User: The target is the putative pre-16S rRNA nuclease from Candidatus Woesebacteria.

Target sequence: MKILGVDYGRKKIGLALAEGPLAEPFLVVRGKSPEELKRKVAQIVEKEAIDKIVMGISEGEMAKETKIFGESLKRKLNIPLEFFDETLTSQDATHLSILAGVKRQKRKSFEDAYAASLMLQSYLERSQNV

Starting nanobody, numbered sequentially: QVQLQESGGGLVQAGGSLRLSCAASGNISNIIIMGWYRQAPGKERELVASISVNGGTAYADSVKGRFTISRDNAKNTVYLQMNSLKPEDTAVYYCAALLMYPEGGDPDIERVTYYWGQGTQVTVSS

Here is the predicted structure of the unmutated complex.
């Protein structure tokens, strides 16, 4: 079962992938609009044969945009899509210190994909107790 | 696409030293960080040390001052010099490489991928 973790942003989306009990960083997708981002994510879902999407959602102004994007993506893809509340999960990535000496653009890409992987990892751990 | 070969593990008495090596081969041009993780029996895998292509380093607090990571760019090899070893350092040590590159040549889709070695056992006797 392939599960895609999504950390939504207006111009940049972090993606993580899990094919078992572990989630790992996967891709960072850039686009000029939510529609462009949706098309690119949909293509990735098809190419990788993703079985389920988990979208991280937290409190704040981005929560509404994330829900709108997720519902639109769900209608386009016809696969299960679940929102996961990440408000109280890890907010400090110890891997950020390993980025010393890495260019700013690559740091930001890693951070987005890594954040998606922490969210997806939390989802997998709570779901395994069910 | 990338292979990592670890060497240098073994059995050592507390207070001793070991040097681990990890050679990367394959499509290595996109490696941006290499490093070492370890996993002790019954524990989760944890970061030990990492080094970026620009020489930036990071260490777990538990190994600072005792372990030194270094890189030979010409050989695409990283080393972990482990001094003042303690029984608590006993674990399987894994080399890891983080790669980042445009997926399928599309600059708007960047691949972020870890590759892992098979691990080498380090045992520190008391």
């Amino acid at each position: 079962m392939k599960i895609l973790g999504v950390d939504y942003g207006r111009k940049k989306i972090g993606l993580a992938l899990a094919e078992g009990p572990l989630a790992e960083p996967f891709l960072v997708v850039r686009g000029k609009s939510p529609e462009e981002l949706k098309r690119k994510v949909a293509q990735i879902v098809e190419k990788e044969a993703i079985d389920k999407i988990v979208m991280g959602i937290s409190e704040g102004e981005m929560a509404k945009e994330t829900k709108i994007f997720g519902e639109s993506l769900k209608r386009k893809l016809n696969i299960p899509l679940e929102f996961f509340d990440e408000t109280l999960t890890s907010q400090d990535a110890t891997h950020l210190s390993i980025l010393a000496g890495v260019k700013r653009q690559k740091r930001k890409s890693f951070e987005d994909a890594y954040a998606a992987s922490l969210m997806l990892q939390s989802y997998l751990e709570r779901s395994q107790n069910v | 696409q990338v292979q990592l070969q670890e060497s240098g593990g073994g059995l050592v008495q507390a207070g001793g030293s070991l040097r681990l090596s990890c050679a990367a081969s394959g499509n290595i041009s996109n490696i941006i960080i290499m490093g070492w993780y370890r996993q002790a029996p019954g524990k989760e895998r944890e970061l030990v040390a990492s080094i970026s292509v620009n020489g930036g380093t990071a260490y777990a607090d538990s190994v600072k001052g005792r372990f030194t990571i270094s890189r030979d760019n010409a050989k695409n090899t990283v080393y972990l010099q482990m001094n003042s070893l303690k029984p608590e350092d006993t674990a399987v040590y894994y080399c890891a490489a983080l790669l980042m590159y445009p997926e399928g040549g599309d600059p708007d889709i960047e691949r972020v991928t870890y590759y892992w070695g098979q691990g080498t056992q380090v045992t520190v006797s008391s």

Advisor: All structures and binding changes here are computed predictions, not measurements.

User: What does Glu110→Val do in the binder's CDR3?

Advisor: Glu110 forms salt bridges with target Arg30 and Lys106, and hydrogen bonds with Ser109 and the Val28 backbone. The modelled interface improves, making this mutant the parent sequence. Only the backbone bond survives, while binder Trp116 gains a hydrogen bond to target Glu24. Valine favors extended backbones, which may suit pairing with this target strand.

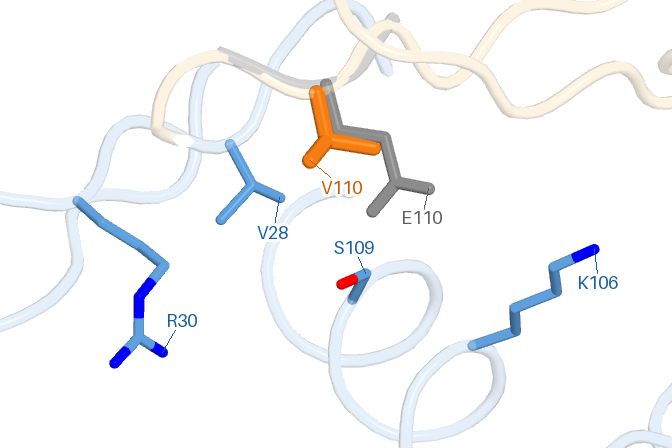
Glu110→Val near target Val28, Arg30, Lys106 and Ser109, with the old side chain gray, the new one orange and target residues blue. The close-ups each come from a single predicted structure, whose polar contacts are dashed; the text goes by what most predictions agree on, which may be fewer bonds.

User: And Asn54→Leu + Val112→Phe?

Advisor: Asn54, in CDR2, hydrogen-bonds to the target's Gly101 backbone; Val112, in CDR3, touches target Pro25, Phe110 and Ala113 and pairs with the Phe26 backbone. Predicted binding falls sharply. Phe112 reaches more target residues, but Leu54 loses the hydrogen bond, as does binder Ser52 with target Ala100. Weaker CDR2 anchoring may outweigh the extra packing.

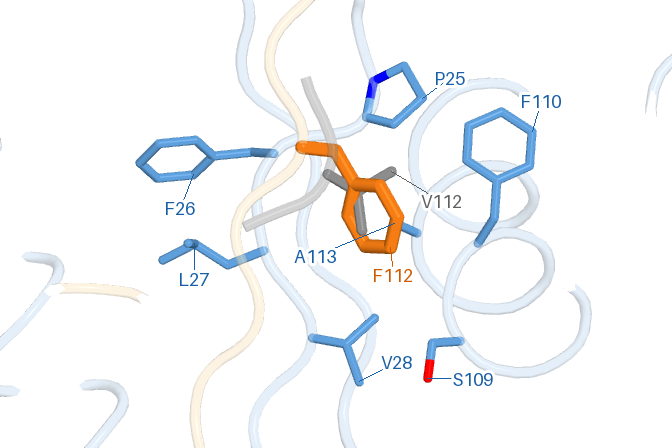
Val112→Phe beside target Pro25 to Val28, Ser109, Phe110 and Ala113.

User: What about Asn30→Lys + Val53→Asp + Val112→Phe?

Advisor: Asn30 in CDR1 and Val53 in CDR2 have no stable contacts; Val112 sits as before. This mutant is expected to enhance affinity and becomes the parent sequence. Asp53 bonds to the target's Lys103 backbone and forms a salt bridge with Lys106. Phe112 spans the target's Pro25–Val28 strand and helical Ser109, Phe110 and Ala113, while Lys30 stays unengaged. Charge pairing and aromatic packing plausibly both help, though neither is isolated.

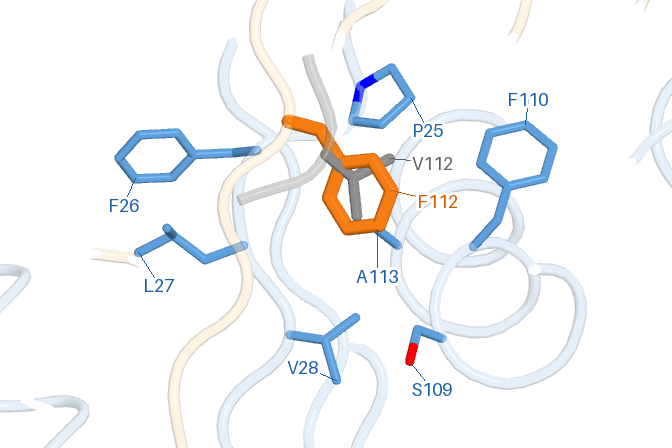
Val112→Phe between target Pro25 to Val28 and Ser109, Phe110 and Ala113.

User: How does Asn54→Leu + Ala58→Leu fare?

Advisor: Asn54 now pairs backbones with target Gly101 and touches Lys103; Ala58 rests on target Ser97 and Ile98. Predicted binding is essentially unchanged, so the parent sequence stays. Leu54 keeps the backbone bond and Leu58 meets target Thr94, His95 and Ile98, but Asp53 loses its polar links, perhaps cancelling any gain.

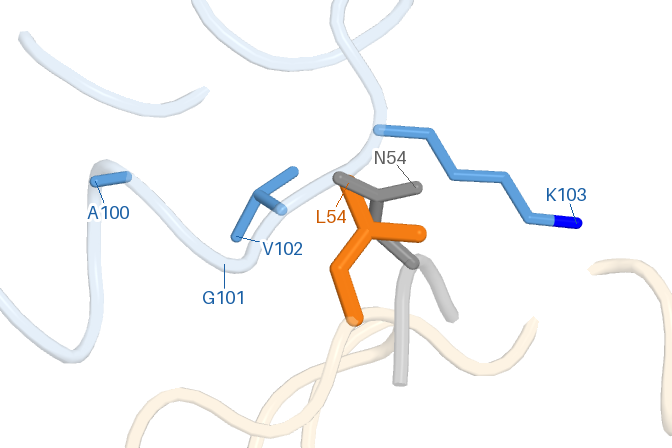
Asn54→Leu beside target Ala100 to Lys103.

User: Gly56→Asn + Asp106→Leu?

Advisor: Gly56 grazes target Gly101, and Asp106, in CDR3, has no lasting contact. The modelled interface deteriorates. Asn56 lies against Gly101 and Leu106 stays unengaged, while binder Glu103 loses its salt bridge to target Lys47. Either substitution might alter its loop's shape.

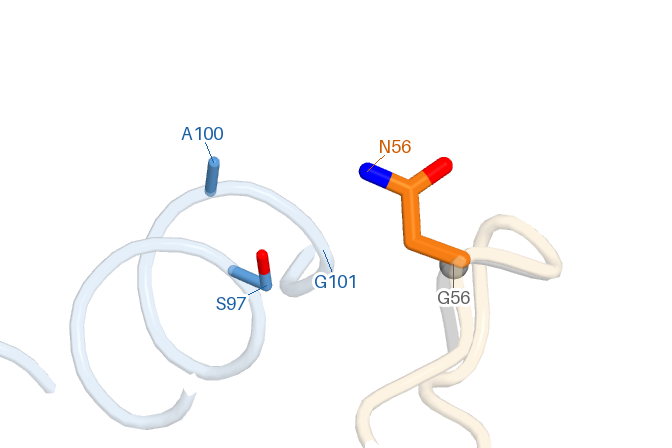
Gly56→Asn near target Ser97, Ala100 and Gly101.

User: What happens with Asn54→Arg?

Advisor: Asn54 lies against target Gly101 and Lys103. The substitution is predicted to diminish binding. Arginine keeps those contacts, but some packing is lost at binder Ile33, Phe112 and Tyr114. A positive charge may be unwelcome beside Lys103.

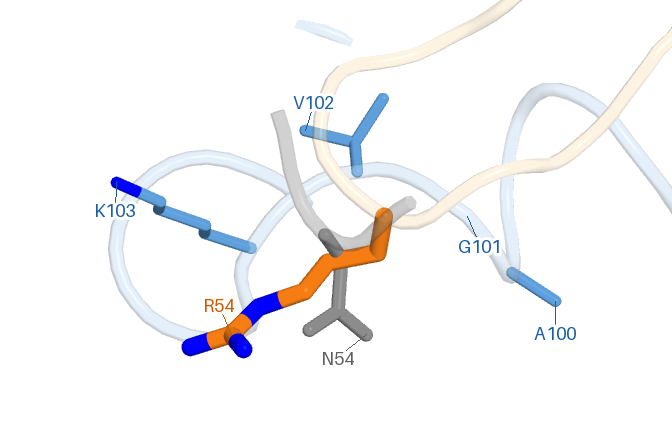
Asn54→Arg beside target Ala100 to Lys103.

User: And Ser52→Asn?

Advisor: Ser52 nestles against target Gly101 and Val102. Expected affinity drops steeply. Asn52 bonds to the target's Ala100 backbone, but Asp53 loses its hydrogen bond, and binder Ile32 and Ile33 leave target Phe110. The larger side chain probably displaces its neighbors.

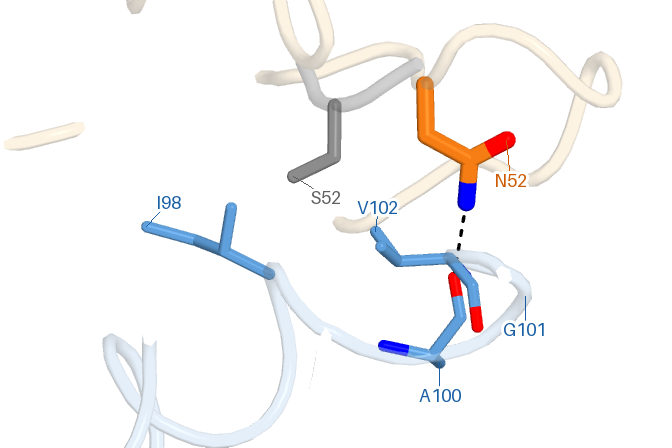
Ser52→Asn near target Ile98 and Ala100 to Val102.

User: What of Asp53→Pro + Leu98→Ile + Met100→Val?

Advisor: Asp53 holds target Lys103 and Lys106; in CDR3, Leu98 touches target Phe110 and Met100 touches Lys106. The modelled interface deteriorates badly. Ile98 and Val100 keep those partners, but Pro53 disengages and Asn54 loses its backbone bond. Losing the aspartate is one likely cause, though the CDR3 substitutions may contribute.

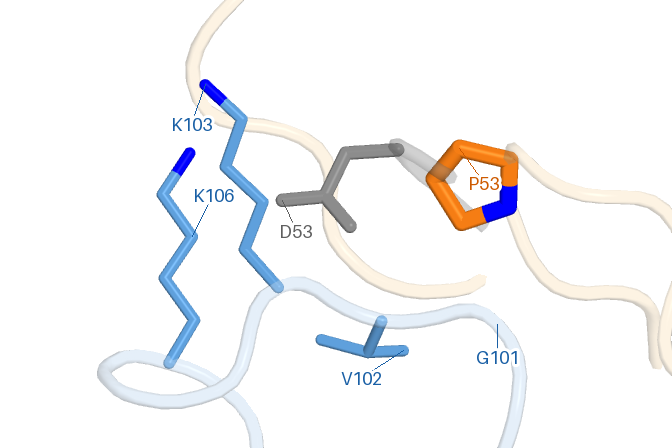
Asp53→Pro near target Gly101 to Lys103 and Lys106.

User: Ser50→Thr + Ser52→Ala?

Advisor: Ser50 only brushes target Ile98, while Ser52 sits against Gly101 and Val102. The pair is predicted to boost binding and joins the parent sequence. Both keep their contacts, and Asn54 adds a bond to the target's Ala100 backbone and packing on Val102. A small nonpolar residue at 52 may seat the loop better, though Thr50 could share the credit.

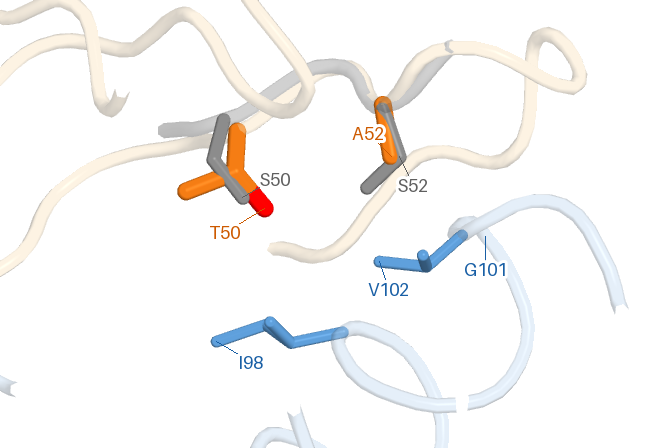
Ser50→Thr + Ser52→Ala near target Ile98, Gly101 and Val102.

User: How about Ala52→Asp + Phe112→Leu?

Advisor: Ala52 contacts target Gly101 and Val102, and Phe112 bridges the target's strand and helix. This mutant is expected to reduce affinity greatly. The binder shifts, Asp52 disengages, and Leu112 retains only target Pro25, Phe110 and the Phe26 backbone bond. Charge probably suits position 52 poorly, and leucine fills less space than the ring.

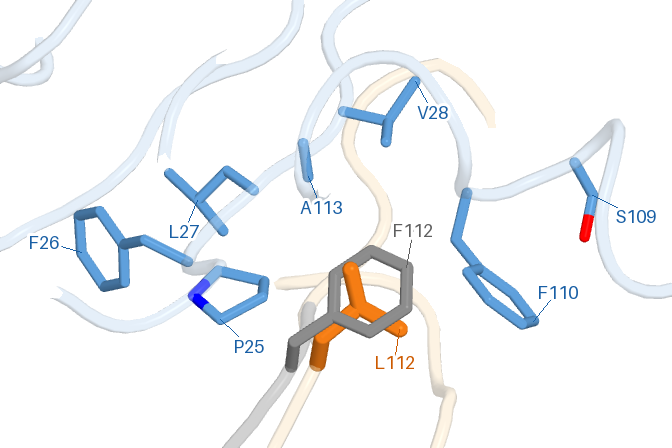
Phe112→Leu beside target Pro25 to Val28, Ser109, Phe110 and Ala113.

User: What does Asp108→Trp do?

Advisor: Asp108, in CDR3, pairs backbones with target Arg30 and forms a salt bridge with Lys40, but lies near the like-charged Glu36. The modelled interface holds steady, and the parent sequence stays. Trp108 keeps the backbone bond and rests on target Arg30, Gly31 and Lys32. New packing and relief from repulsion may offset the lost salt bridge.

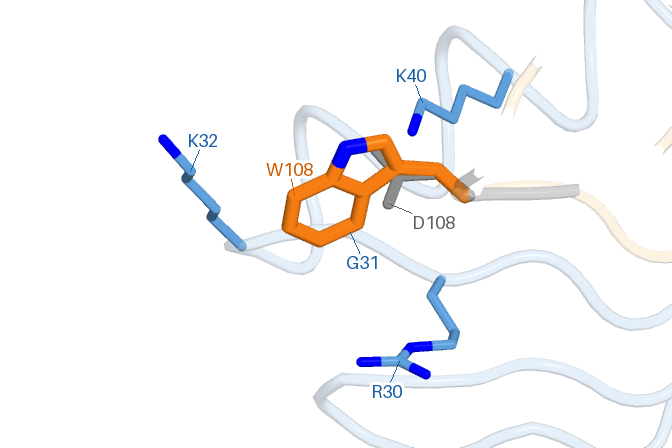
Asp108→Trp near target Arg30, Gly31, Lys32 and Lys40.

User: And Asp53→Phe + Glu103→Gln?

Advisor: Asp53 engages target Lys103 and Lys106, and Glu103 pairs with target Lys47. Predicted binding diminishes severely. Phe53 finds no stable partner, Gln103 settles on target Leu27, and Ile32 and Ile33 leave target Phe110. Removing two salt bridges to lysines is the probable cost.

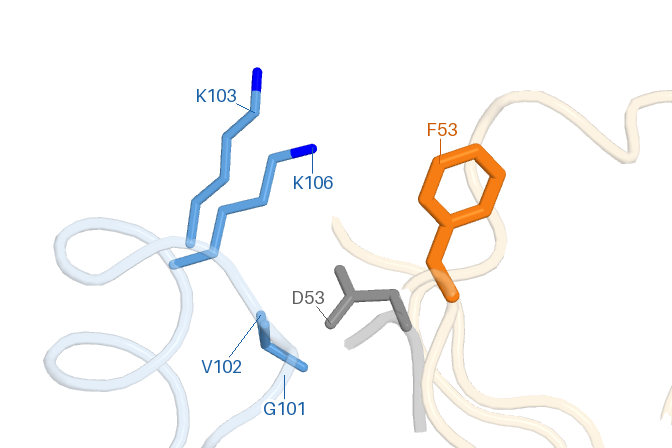
Asp53→Phe near target Gly101 to Lys103 and Lys106.

User: Ile32→Leu + Tyr114→Trp?

Advisor: Ile32, in CDR1, touches target Lys106 and Phe110; Tyr114, in CDR3, covers target Glu24 and Pro25. Expected affinity declines. Leu32 adds target Val102, but Trp114 loses Pro25, and binder Trp116 releases target Leu22 and Glu24. The bulkier ring may unsettle this edge.

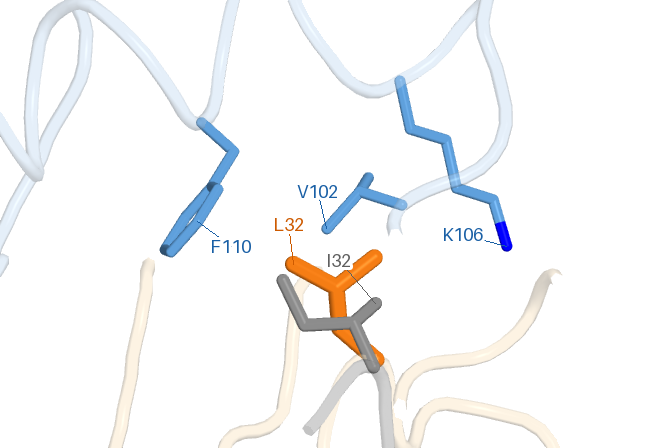
Ile32→Leu near target Val102, Lys106 and Phe110.

User: What about Asp108→Ser + Tyr114→Glu?

Advisor: Asp108 meets target Arg30 and Lys40, and Tyr114 meets Glu24 and Pro25. The modelled interface deteriorates markedly. Ser108 keeps Arg30 and hydrogen-bonds to Lys40, but the binder shifts and Glu114 ends up against target Ile98. Since position 108 tolerates tryptophan, the likelier cause is replacing a ring with an acid beside Glu24.

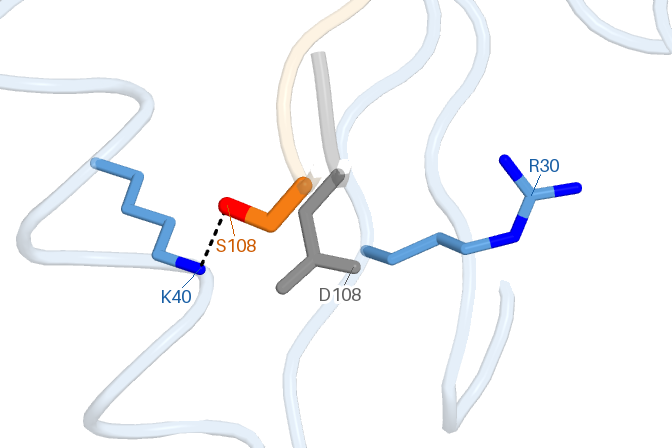
Asp108→Ser near target Arg30 and Lys40.

User: How does Asp53→Ser + Met100→Ile fare?

Advisor: Both original residues contact target Lys106, and Asp53 also binds Lys103. A large loss of affinity is predicted. Ile100 still touches Lys106, but Ser53 disengages and Ile32 and Ile33 leave target Phe110. This again suggests that Asp53 anchors the loop, although it is never replaced alone.

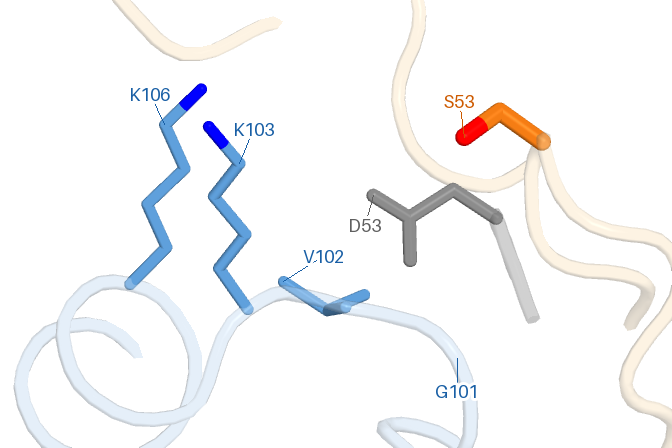
Asp53→Ser near target Gly101 to Lys103 and Lys106.

User: And Ala52→Leu?

Advisor: Ala52 fits against target Gly101 and Val102. Leucine is predicted to diminish binding drastically. It merely skims those residues and Gln105, while Asp53 loses its Lys103 hydrogen bond and gains a salt bridge to target Arg107. As with asparagine and aspartate, there seems to be too little room.

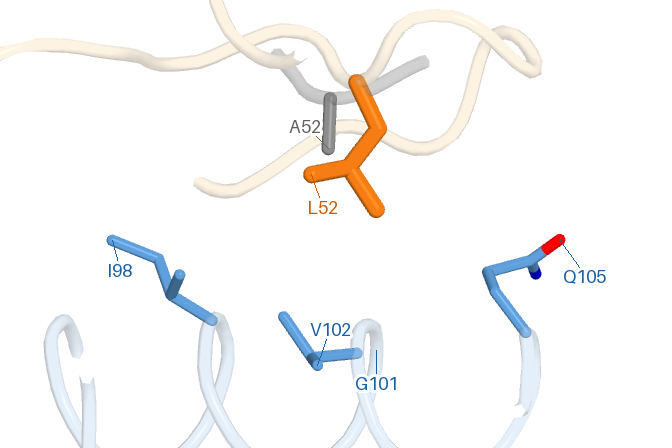
Ala52→Leu near target Ile98, Gly101, Val102 and Gln105.

User: What does Leu98→Val do?

Advisor: Leu98 leans on target Phe110. The modelled interface deteriorates substantially. Val98 still reaches Phe110, and only Asn54's contact with target Val102 disappears, so the contacts hardly explain the loss. A shorter side chain branching near the backbone may pack less snugly.

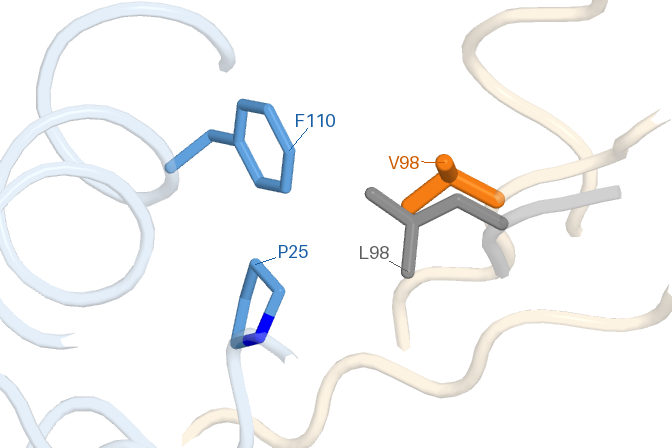
Leu98→Val near target Pro25 and Phe110.

User: Which design is best overall, and what does this target want?

Advisor: The best carries Asn30→Lys + Ser50→Thr + Ser52→Ala + Val53→Asp + Glu110→Val + Val112→Phe. Its interface is confidently modelled, and its predicted binding is far better than the starting nanobody's.

Final sequence: QVQLQESGGGLVQAGGSLRLSCAASGNISKIIIMGWYRQAPGKERELVATIADNGGTAYADSVKGRFTISRDNAKNTVYLQMNSLKPEDTAVYYCAALLMYPEGGDPDIVRFTYYWGQGTQVTVSS

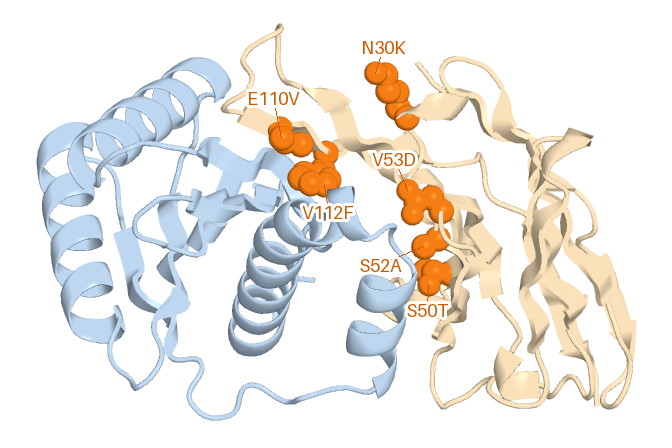
The final complex, with the target pale blue, the binder pale orange and side chains that differ from the start as orange spheres.

The predictions favor a CDR3 that pairs backbones with the target's Phe26–Arg30 strand through binder positions 108, 110 and 112. Valine beats glutamate at 110, and position 108 accepts aspartate or tryptophan. Phe112 packs between strand and helix, with binder Ile32, Ile33 and Leu98 joining it around target Phe110, and Tyr114 covering target Pro25.

Against the target's Ala100–Lys106 stretch, they favor a small residue at binder position 52, aspartate at 53 to meet the lysines, and asparagine at 54 for backbone hydrogen bonds. They disfavor anything larger than serine at 52, arginine at 54 and valine at 98. Mutants that replace Asp53 or Tyr114 also fare poorly, though always alongside other substitutions.